# Design review: a nanobody against 4a-hydroxytetrahydrobiopterin dehydratase

The target is 4a-hydroxytetrahydrobiopterin dehydratase from an unclassified Streptomyces. The site is a mostly helical surface where small and nonpolar residues lie among histidines and charged side chains.

Target sequence: MPSEPLSQKEIEDRLRELPGWSFEDDRIHRTYRLGSHRAAGAFVAHVCVVQDELNHHSDLTLGYDTVRLAVNSHDAGGRVTEKDFALAERVQALAPAHGAH

Starting nanobody (VHH): QVQLQESGGGLVQAGGSLRLSCAASGTISSDNIMGWYRQAPGKERELVASIFSDGGTFYADSVKGRFTISRDNAKNTVYLQMNSLKPEDTAVYYCAVLLLSFGRGLKVTVYWGQGTQVTVSS

The predicted pose of the binder on its target:
């Protein structure tokens, strides 16, 4: 079943549980900072594993010591859905092991 | 192609220890991560620990201080020493090898082991 787009209020409510994540231009996004390039690379590698498990993928950018994610749901007309928050929550759970903040 | 063989799982009492091993065969690039994920019934698979080919390590908060990951690059083998085990550590533990490839962006290829059961009784 395709996920339904979330309302502006629903998105704002869900973002209160995800510090550092923001909503703009029909995408939720966050940039994580890591203590080293190696830590950023490891973090990205495990984010890729999560994205494949969920079959849901973000626009994922690896900088020198940063990782940026931006995501919405193409099968919901490019709007934000529960799938996007499921991904963000899984990524947030990976962050402490890598020192991502 | 990479093939993985886990060993070392089993039943242990709370407070006990187990050591998992995972031997990888096949072609493994120099830029790789080996690690352990686990999945308890009704839960999603979660990262436990990982180690880069050069020895950098990462641990889930729930296992820090109790579990130690190590690797022997000559044998392409990764180990997980699990001490002070708790019932909540009960899960199927999966070995993983992540091969990193750079081109138009980072590509990660993941190989999974078959899993080994760890059961921690109270």
């Amino acid at each position: 079943m395709p996920s339904e787009p979330l309302s502006q209020k629903e998105i704002e409510d869900r973002l209160r549980e995800l510090p550092g994540w923001s909503f703009e231009d029909d995408r939720i996004h966050r940039t994580y900072r890591l203590g080293s390039h190696r830590a950023a690379g490891a973090f990205v590698a495990h984010v890729c594993v999560v994205q494949d498990e969920l079959n849901h993928h973000s626009d994922l950018t690896l900088g020198y010591d940063t990782v940026r994610l931006a995501v919405n749901s193409h099968d919901a007309g490019g709007r934000v859905t529960e799938k996007d928050f499921a991904l963000a929550e899984r990524v947030q759970a990976l962050a402490p092991a890598h020192g991502a903040h | 192609q990479v093939q993985l063989q886990e060993s070392g799982g089993g039943l242990v009492q709370a407070g006990g220890s187990l050591r998992l091993s995972c031997a990888a065969s096949g072609t493994i690039s120099s830029d790789n991560i080996m690690g352990w994920y686990r999945q308890a019934p009704g839960k999603e698979r979660e990262l436990v620990a990982s180690i880069f080919s050069d020895g950098g390590t990462f641990y889930a908060d729930s296992v820090k201080g109790r579990f130690t990951i190590s690797r022997d690059n000559a044998k392409n083998t990764v180990y997980l020493q699990m001490n002070s085990l708790k019932p909540e550590d009960t899960a199927v533990y999966y070995c993983a090898v992540l091969l990193l490839s750079f081109g138009r962006g980072l590509k990660v290829t993941v190989y999974w082991g078959q899993g080994t059961q760890v059961t921690v009784s109270s």

Nothing here has been assayed: all structures and effects on binding are a model's predictions. Numbering is sequential along each chain and follows no antibody scheme.

At the start, the binder's CDR3 sets L98, L106 and V108 against target V44, A45, C48 and V49. In CDR2, S50 hydrogen-bonds to target H46 and D54 forms a salt bridge with target R38, while the framework reaches target R90. Each step mutates the parent, meaning the best binder design so far.

Step 1. One would expect the D54G and V108A variant to bind more weakly than the parent. Glycine removes the charge that pairs with target R38, and alanine shortens a side chain resting on target A45 and C48. Either loss could matter, and the variant has no reliable placement on the target. The parent stays.

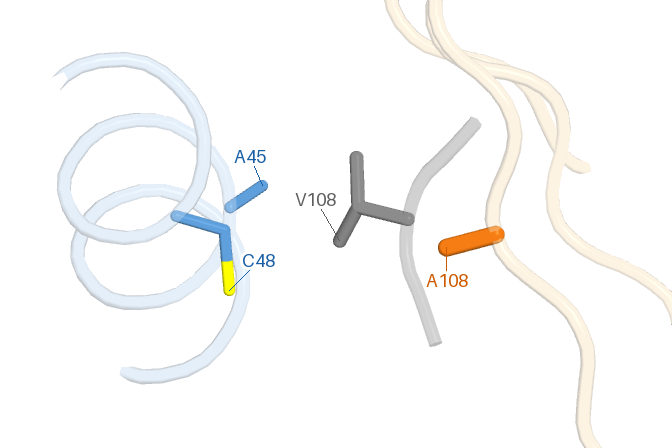
V108A laid onto the parent's pose near target A45 and C48, with the old side chain gray, the new one orange and target residues blue. Dashes in these pictures mark polar contacts in a single prediction; a bond that most other predictions lack is treated as absent in the text.

Step 2. Predicted binding strength with L98N and V108K is lower than for the parent. These CDR3 positions cover target A45, C48 and V49, a nonpolar patch that probably offers an amide or a charge little in return for shedding water. The model cannot dock the variant with confidence, and neither mutation is kept.

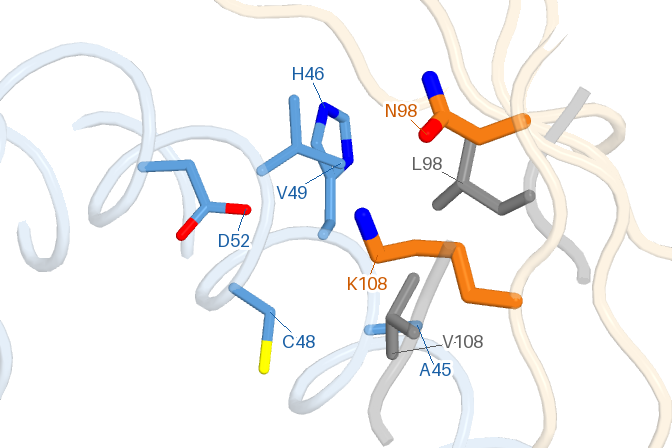
V108K and L98N with target A45, H46, C48, V49 and D52.

Step 3. The binder receives L106N, and the computed outcome for binding is a decline. The parent's leucine lies against target V44. Asparagine is similar in size but polar, so lost hydrophobic contact is a likely cause, although the new pose is uncertain. Leucine stays.

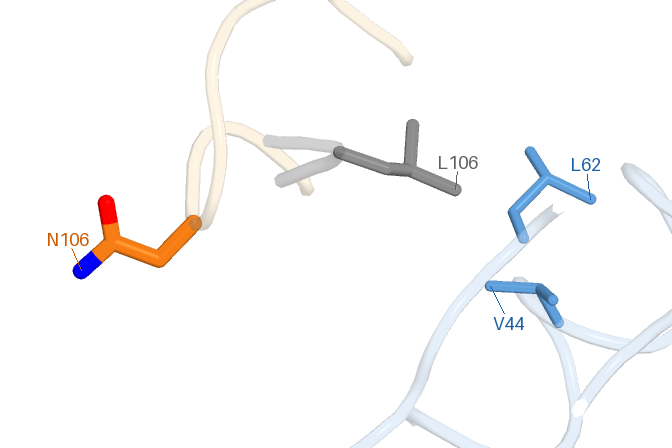
L106N laid onto the parent's pose beside target V44 and L62.

Step 4. When D54W is modeled, the complex is stabilized. This CDR2 position trades its salt bridge with target R38 for packing against R38 and A42, and the binder shifts. Binder D31 in CDR1 takes over the salt bridge, and binder I33 and F52 both reach target H46. Meanwhile, framework Y37 loses its hydrogen bond and packing with target H46, and framework E44 its packing with target R90. The broad indole plausibly buries more surface while the arginine still finds a partner. D54W is carried forward.

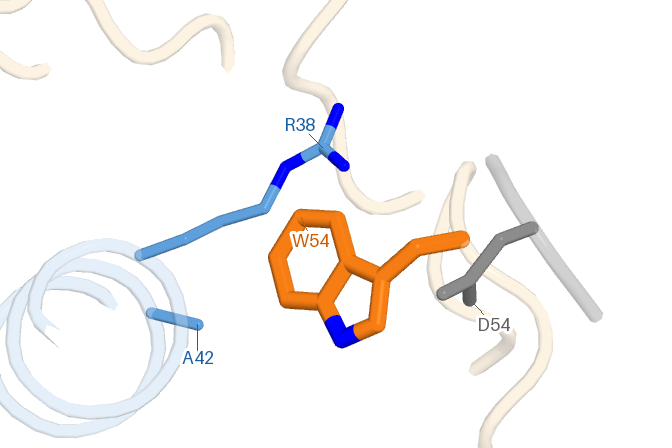
D54W with target R38 and A42, the old binder laid onto the new pose.

Step 5. The L98Y and F102R variant would be expected to bind far more weakly than the parent. Binder L98 sits on target A45 and V49, and F102, also in CDR3, on target H37 and G41. Tyrosine may crowd the first spot and arginine may cover the second poorly, but no dependable pose emerges to test either idea. Both are dropped.

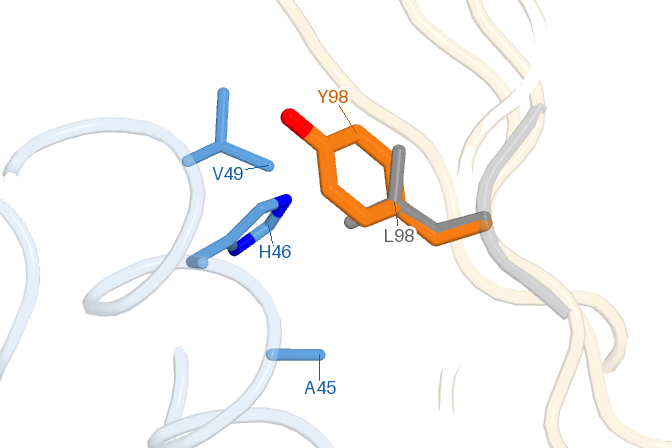
L98Y laid onto the parent's pose near target A45, H46 and V49.

Step 6. With W54D and V110L, modeled binding strength is far below the parent's. The reversion removes the indole from target R38 and A42, undoing the gain of step 4. Leucine enlarges a CDR3 residue that only grazes target V49, but its share of the decline is unknown, as is the variant's pose. The parent stands.

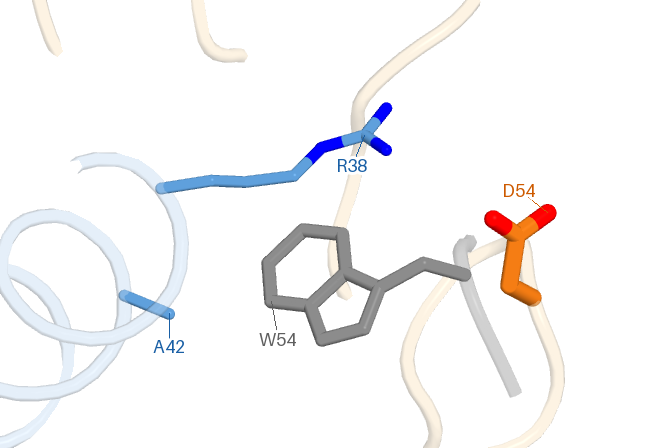
W54D laid onto the parent's pose at target R38 and A42.

Step 7. Two CDR3 mutations are made, L98I and L106F, and the predicted outcome for binding is an improvement. Position 98 keeps target V49 and exchanges target A45 for H46. Position 106 keeps target G41 and L62 but leaves V44. Elsewhere, framework R45 gains a salt bridge with target E53, and binder F52 and F58 reach target A97 and A93, respectively. Binder I33, W54 and L100 lose their respective packing with target A42, R38 and G41. A flat ring may suit the backbone exposed at a glycine, but the gain cannot be assigned to either mutation alone. Both join the parent.

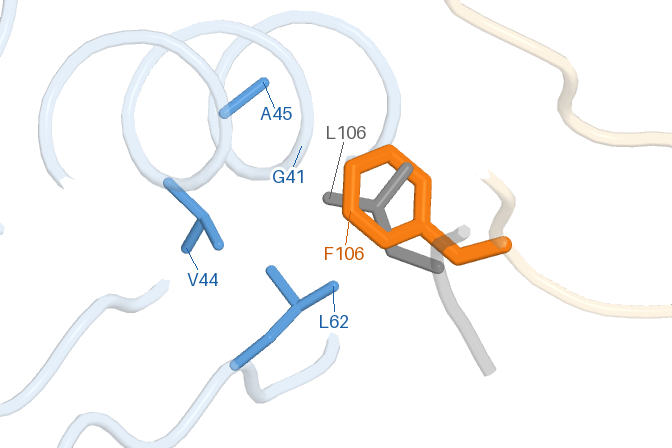
L106F with target G41, V44, A45 and L62.

Step 8. Modeling F52L destabilizes the complex. The CDR2 phenylalanine spans target H46, A97 and H98, whereas leucine reaches only H98. Binder R45 also loses target E53, and binder V110 loses target V49. New contacts with target H37, R38 and A42 apparently do not replace what the wider ring provides. F52 is retained.

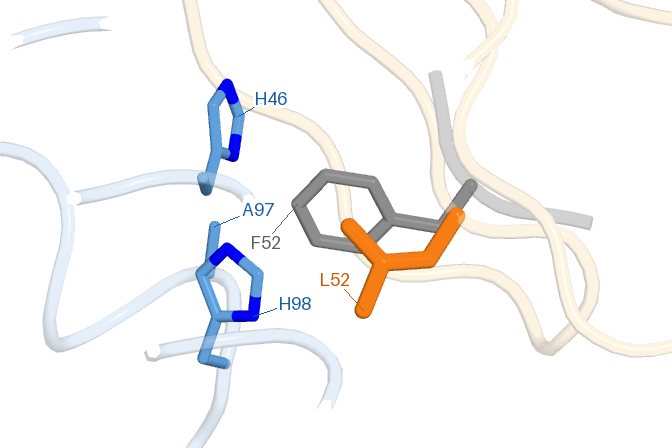
F52L with target H46, A97 and H98.

Step 9. One would expect D31A with F58Y to bind far more weakly than the parent. Alanine cannot form the salt bridge with target R38, and tyrosine adds a hydroxyl to a CDR2 ring lying on nonpolar target A93 and L94. Either could be costly, and the variant's placement is unresolved. Neither is kept.

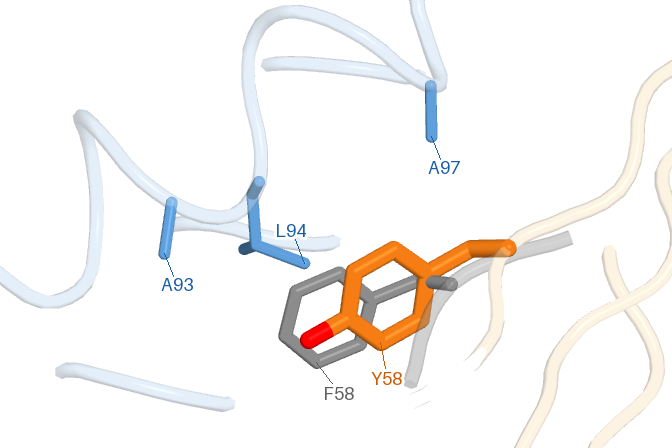
F58Y with target A93, L94 and A97.

Step 10. Computed binding strength for S50H with F102W is far lower than for the parent. Binder S50 hydrogen-bonds to target H46, and F102 now rests on target R38. Both replacements are bulkier and may not fit, though without a trustworthy pose this remains an inference. The parent is unchanged.

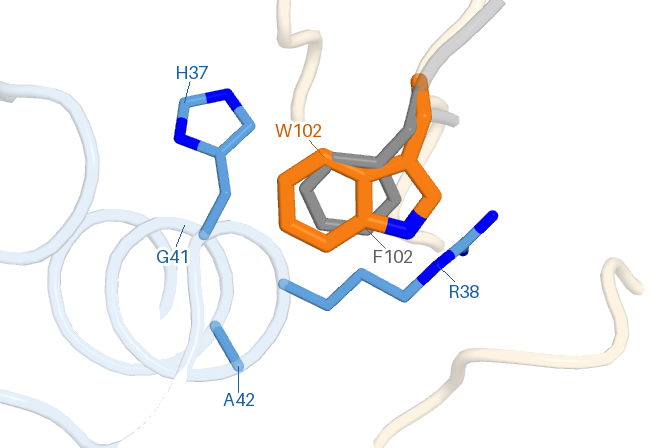
F102W laid onto the parent's pose among target H37, R38, G41 and A42.

Step 11. The binder takes D31Y alone, and the predicted outcome for binding is a steep decline. The model finds no convincing arrangement for this complex. Like alanine in step 9, tyrosine removes the charge facing target R38, which suggests that the salt bridge matters. Aspartate stays.

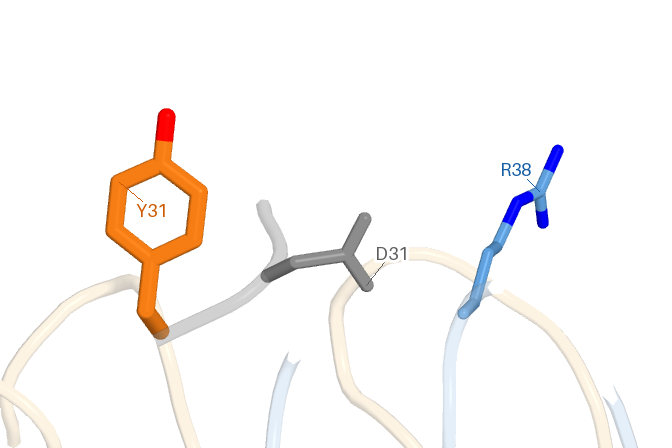
D31Y with target R38.

Step 12. When I33L is modeled, the complex is strongly destabilized. The CDR1 isoleucine contacts target H46, and leucine differs from it only in branching. Shape or loop conformation may be involved, but the variant cannot be placed reliably and the contacts do not explain so large an effect. The mutation is dropped.

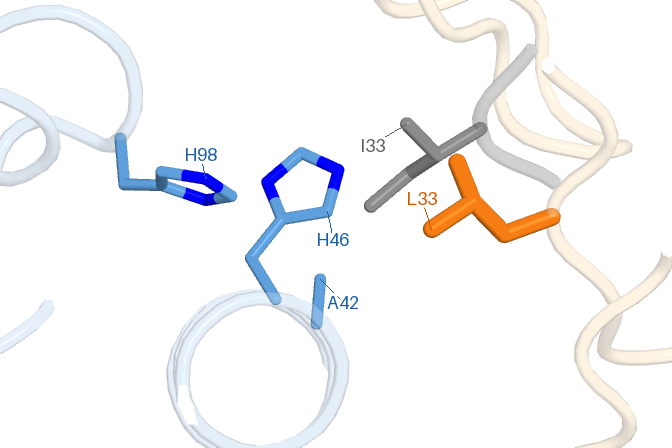
I33L with target A42, H46 and H98.

Step 13. The L99Q and F106Y variant is expected to bind much more weakly than the parent. Binder L99 has no steady target contact, so glutamine might act through the shape of CDR3. Binder F106 lies on target G41 and L62, where a hydroxyl may lack a partner. The new pose is undetermined and the two effects cannot be separated. Both mutations are discarded.

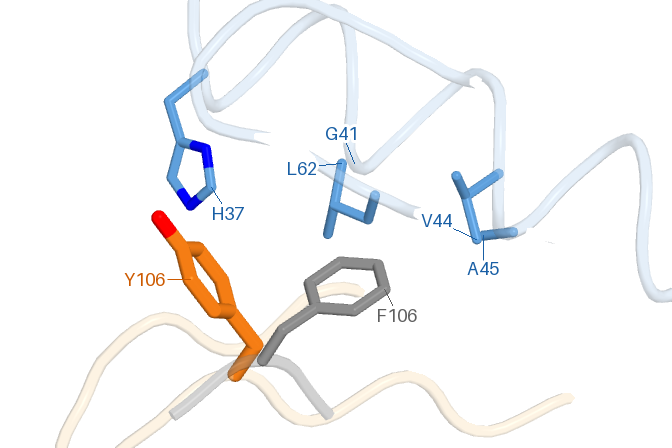
F106Y laid onto the parent's pose near target H37, G41, V44, A45 and L62.

Step 14. Predicted binding strength for F102L falls far below the parent's. Phenylalanine lies against target R38, and leucine keeps the hydrophobicity but lacks the flat face that often suits arginine. That may explain the loss, though the model settles on no clear pose. F102 remains.

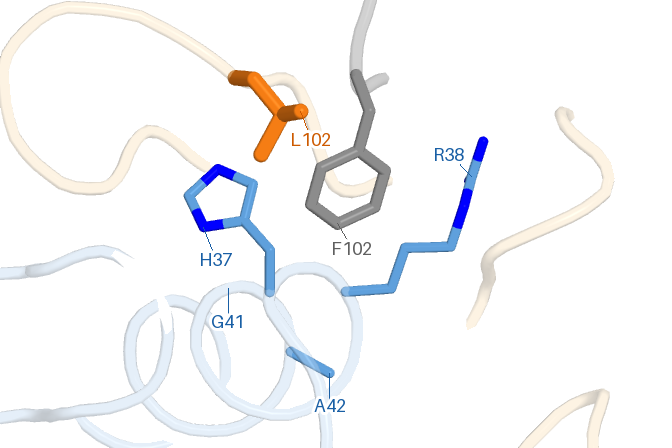
F102L laid onto the parent's pose among target H37, R38, G41 and A42.

Step 15. The binder receives V108F, and the computed outcome for binding is a large improvement. In the parent, valine touches only target A45, while phenylalanine covers both A45 and C48. The larger ring probably fills space above these small side chains and buries more nonpolar surface. V108F is carried forward.

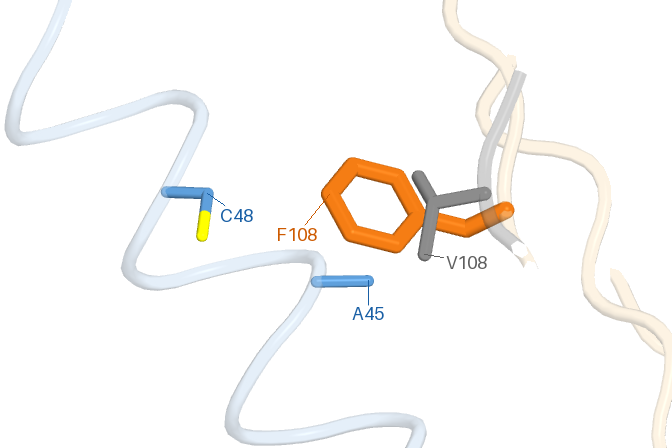
V108F with target A45 and C48.

Step 16. When F108A is modeled, the complex is destabilized. Alanine loses target C48 and only brushes target A45, supporting the inference that this position benefits from nonpolar bulk. Phenylalanine is kept.

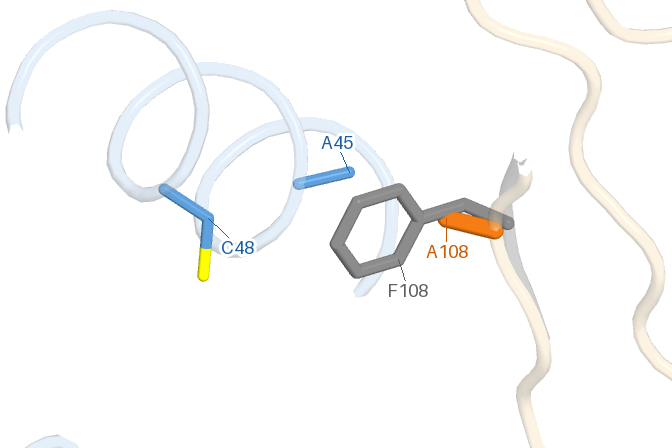
F108A with target A45 and C48.

The best design is that of step 15, which carries D54W, L98I, L106F and V108F. It is predicted to bind far better than the start, and its interface is modeled with confidence.

Final sequence: QVQLQESGGGLVQAGGSLRLSCAASGTISSDNIMGWYRQAPGKERELVASIFSWGGTFYADSVKGRFTISRDNAKNTVYLQMNSLKPEDTAVYYCAVILLSFGRGFKFTVYWGQGTQVTVSS

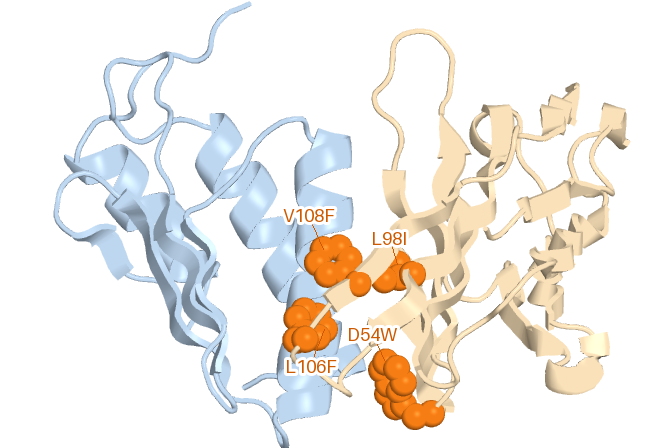
The final complex, with the target pale blue, the binder pale orange and side chains that differ from the start as orange spheres.

The predictions favor a binder that lays aromatic rings over the target's small helical residues: W54 on target A42, F106 on target G41 and nearby L62, and F108 on target A45 and C48. Phenylalanine is preferred to leucine at binder 52, across target H46, A97 and H98, and at binder 102, against target R38 and G41. Binder I33 and I98 supply branched aliphatic contact with target H46, and F58 covers target A93 and L94. The polar anchors are binder D31 with target R38, binder S50 with target H46, and binder R45 with target E53. Support for binder S50, F58, I98 and F106 comes only from paired mutations, and R45 is untested.

The models argue against putting polar or charged groups on the nonpolar patch under binder 98, 106 and 108, shrinking the rings at 52, 102 or 108, and removing the acid at 31. Even conservative swaps call for care, particularly leucine for isoleucine at binder 33.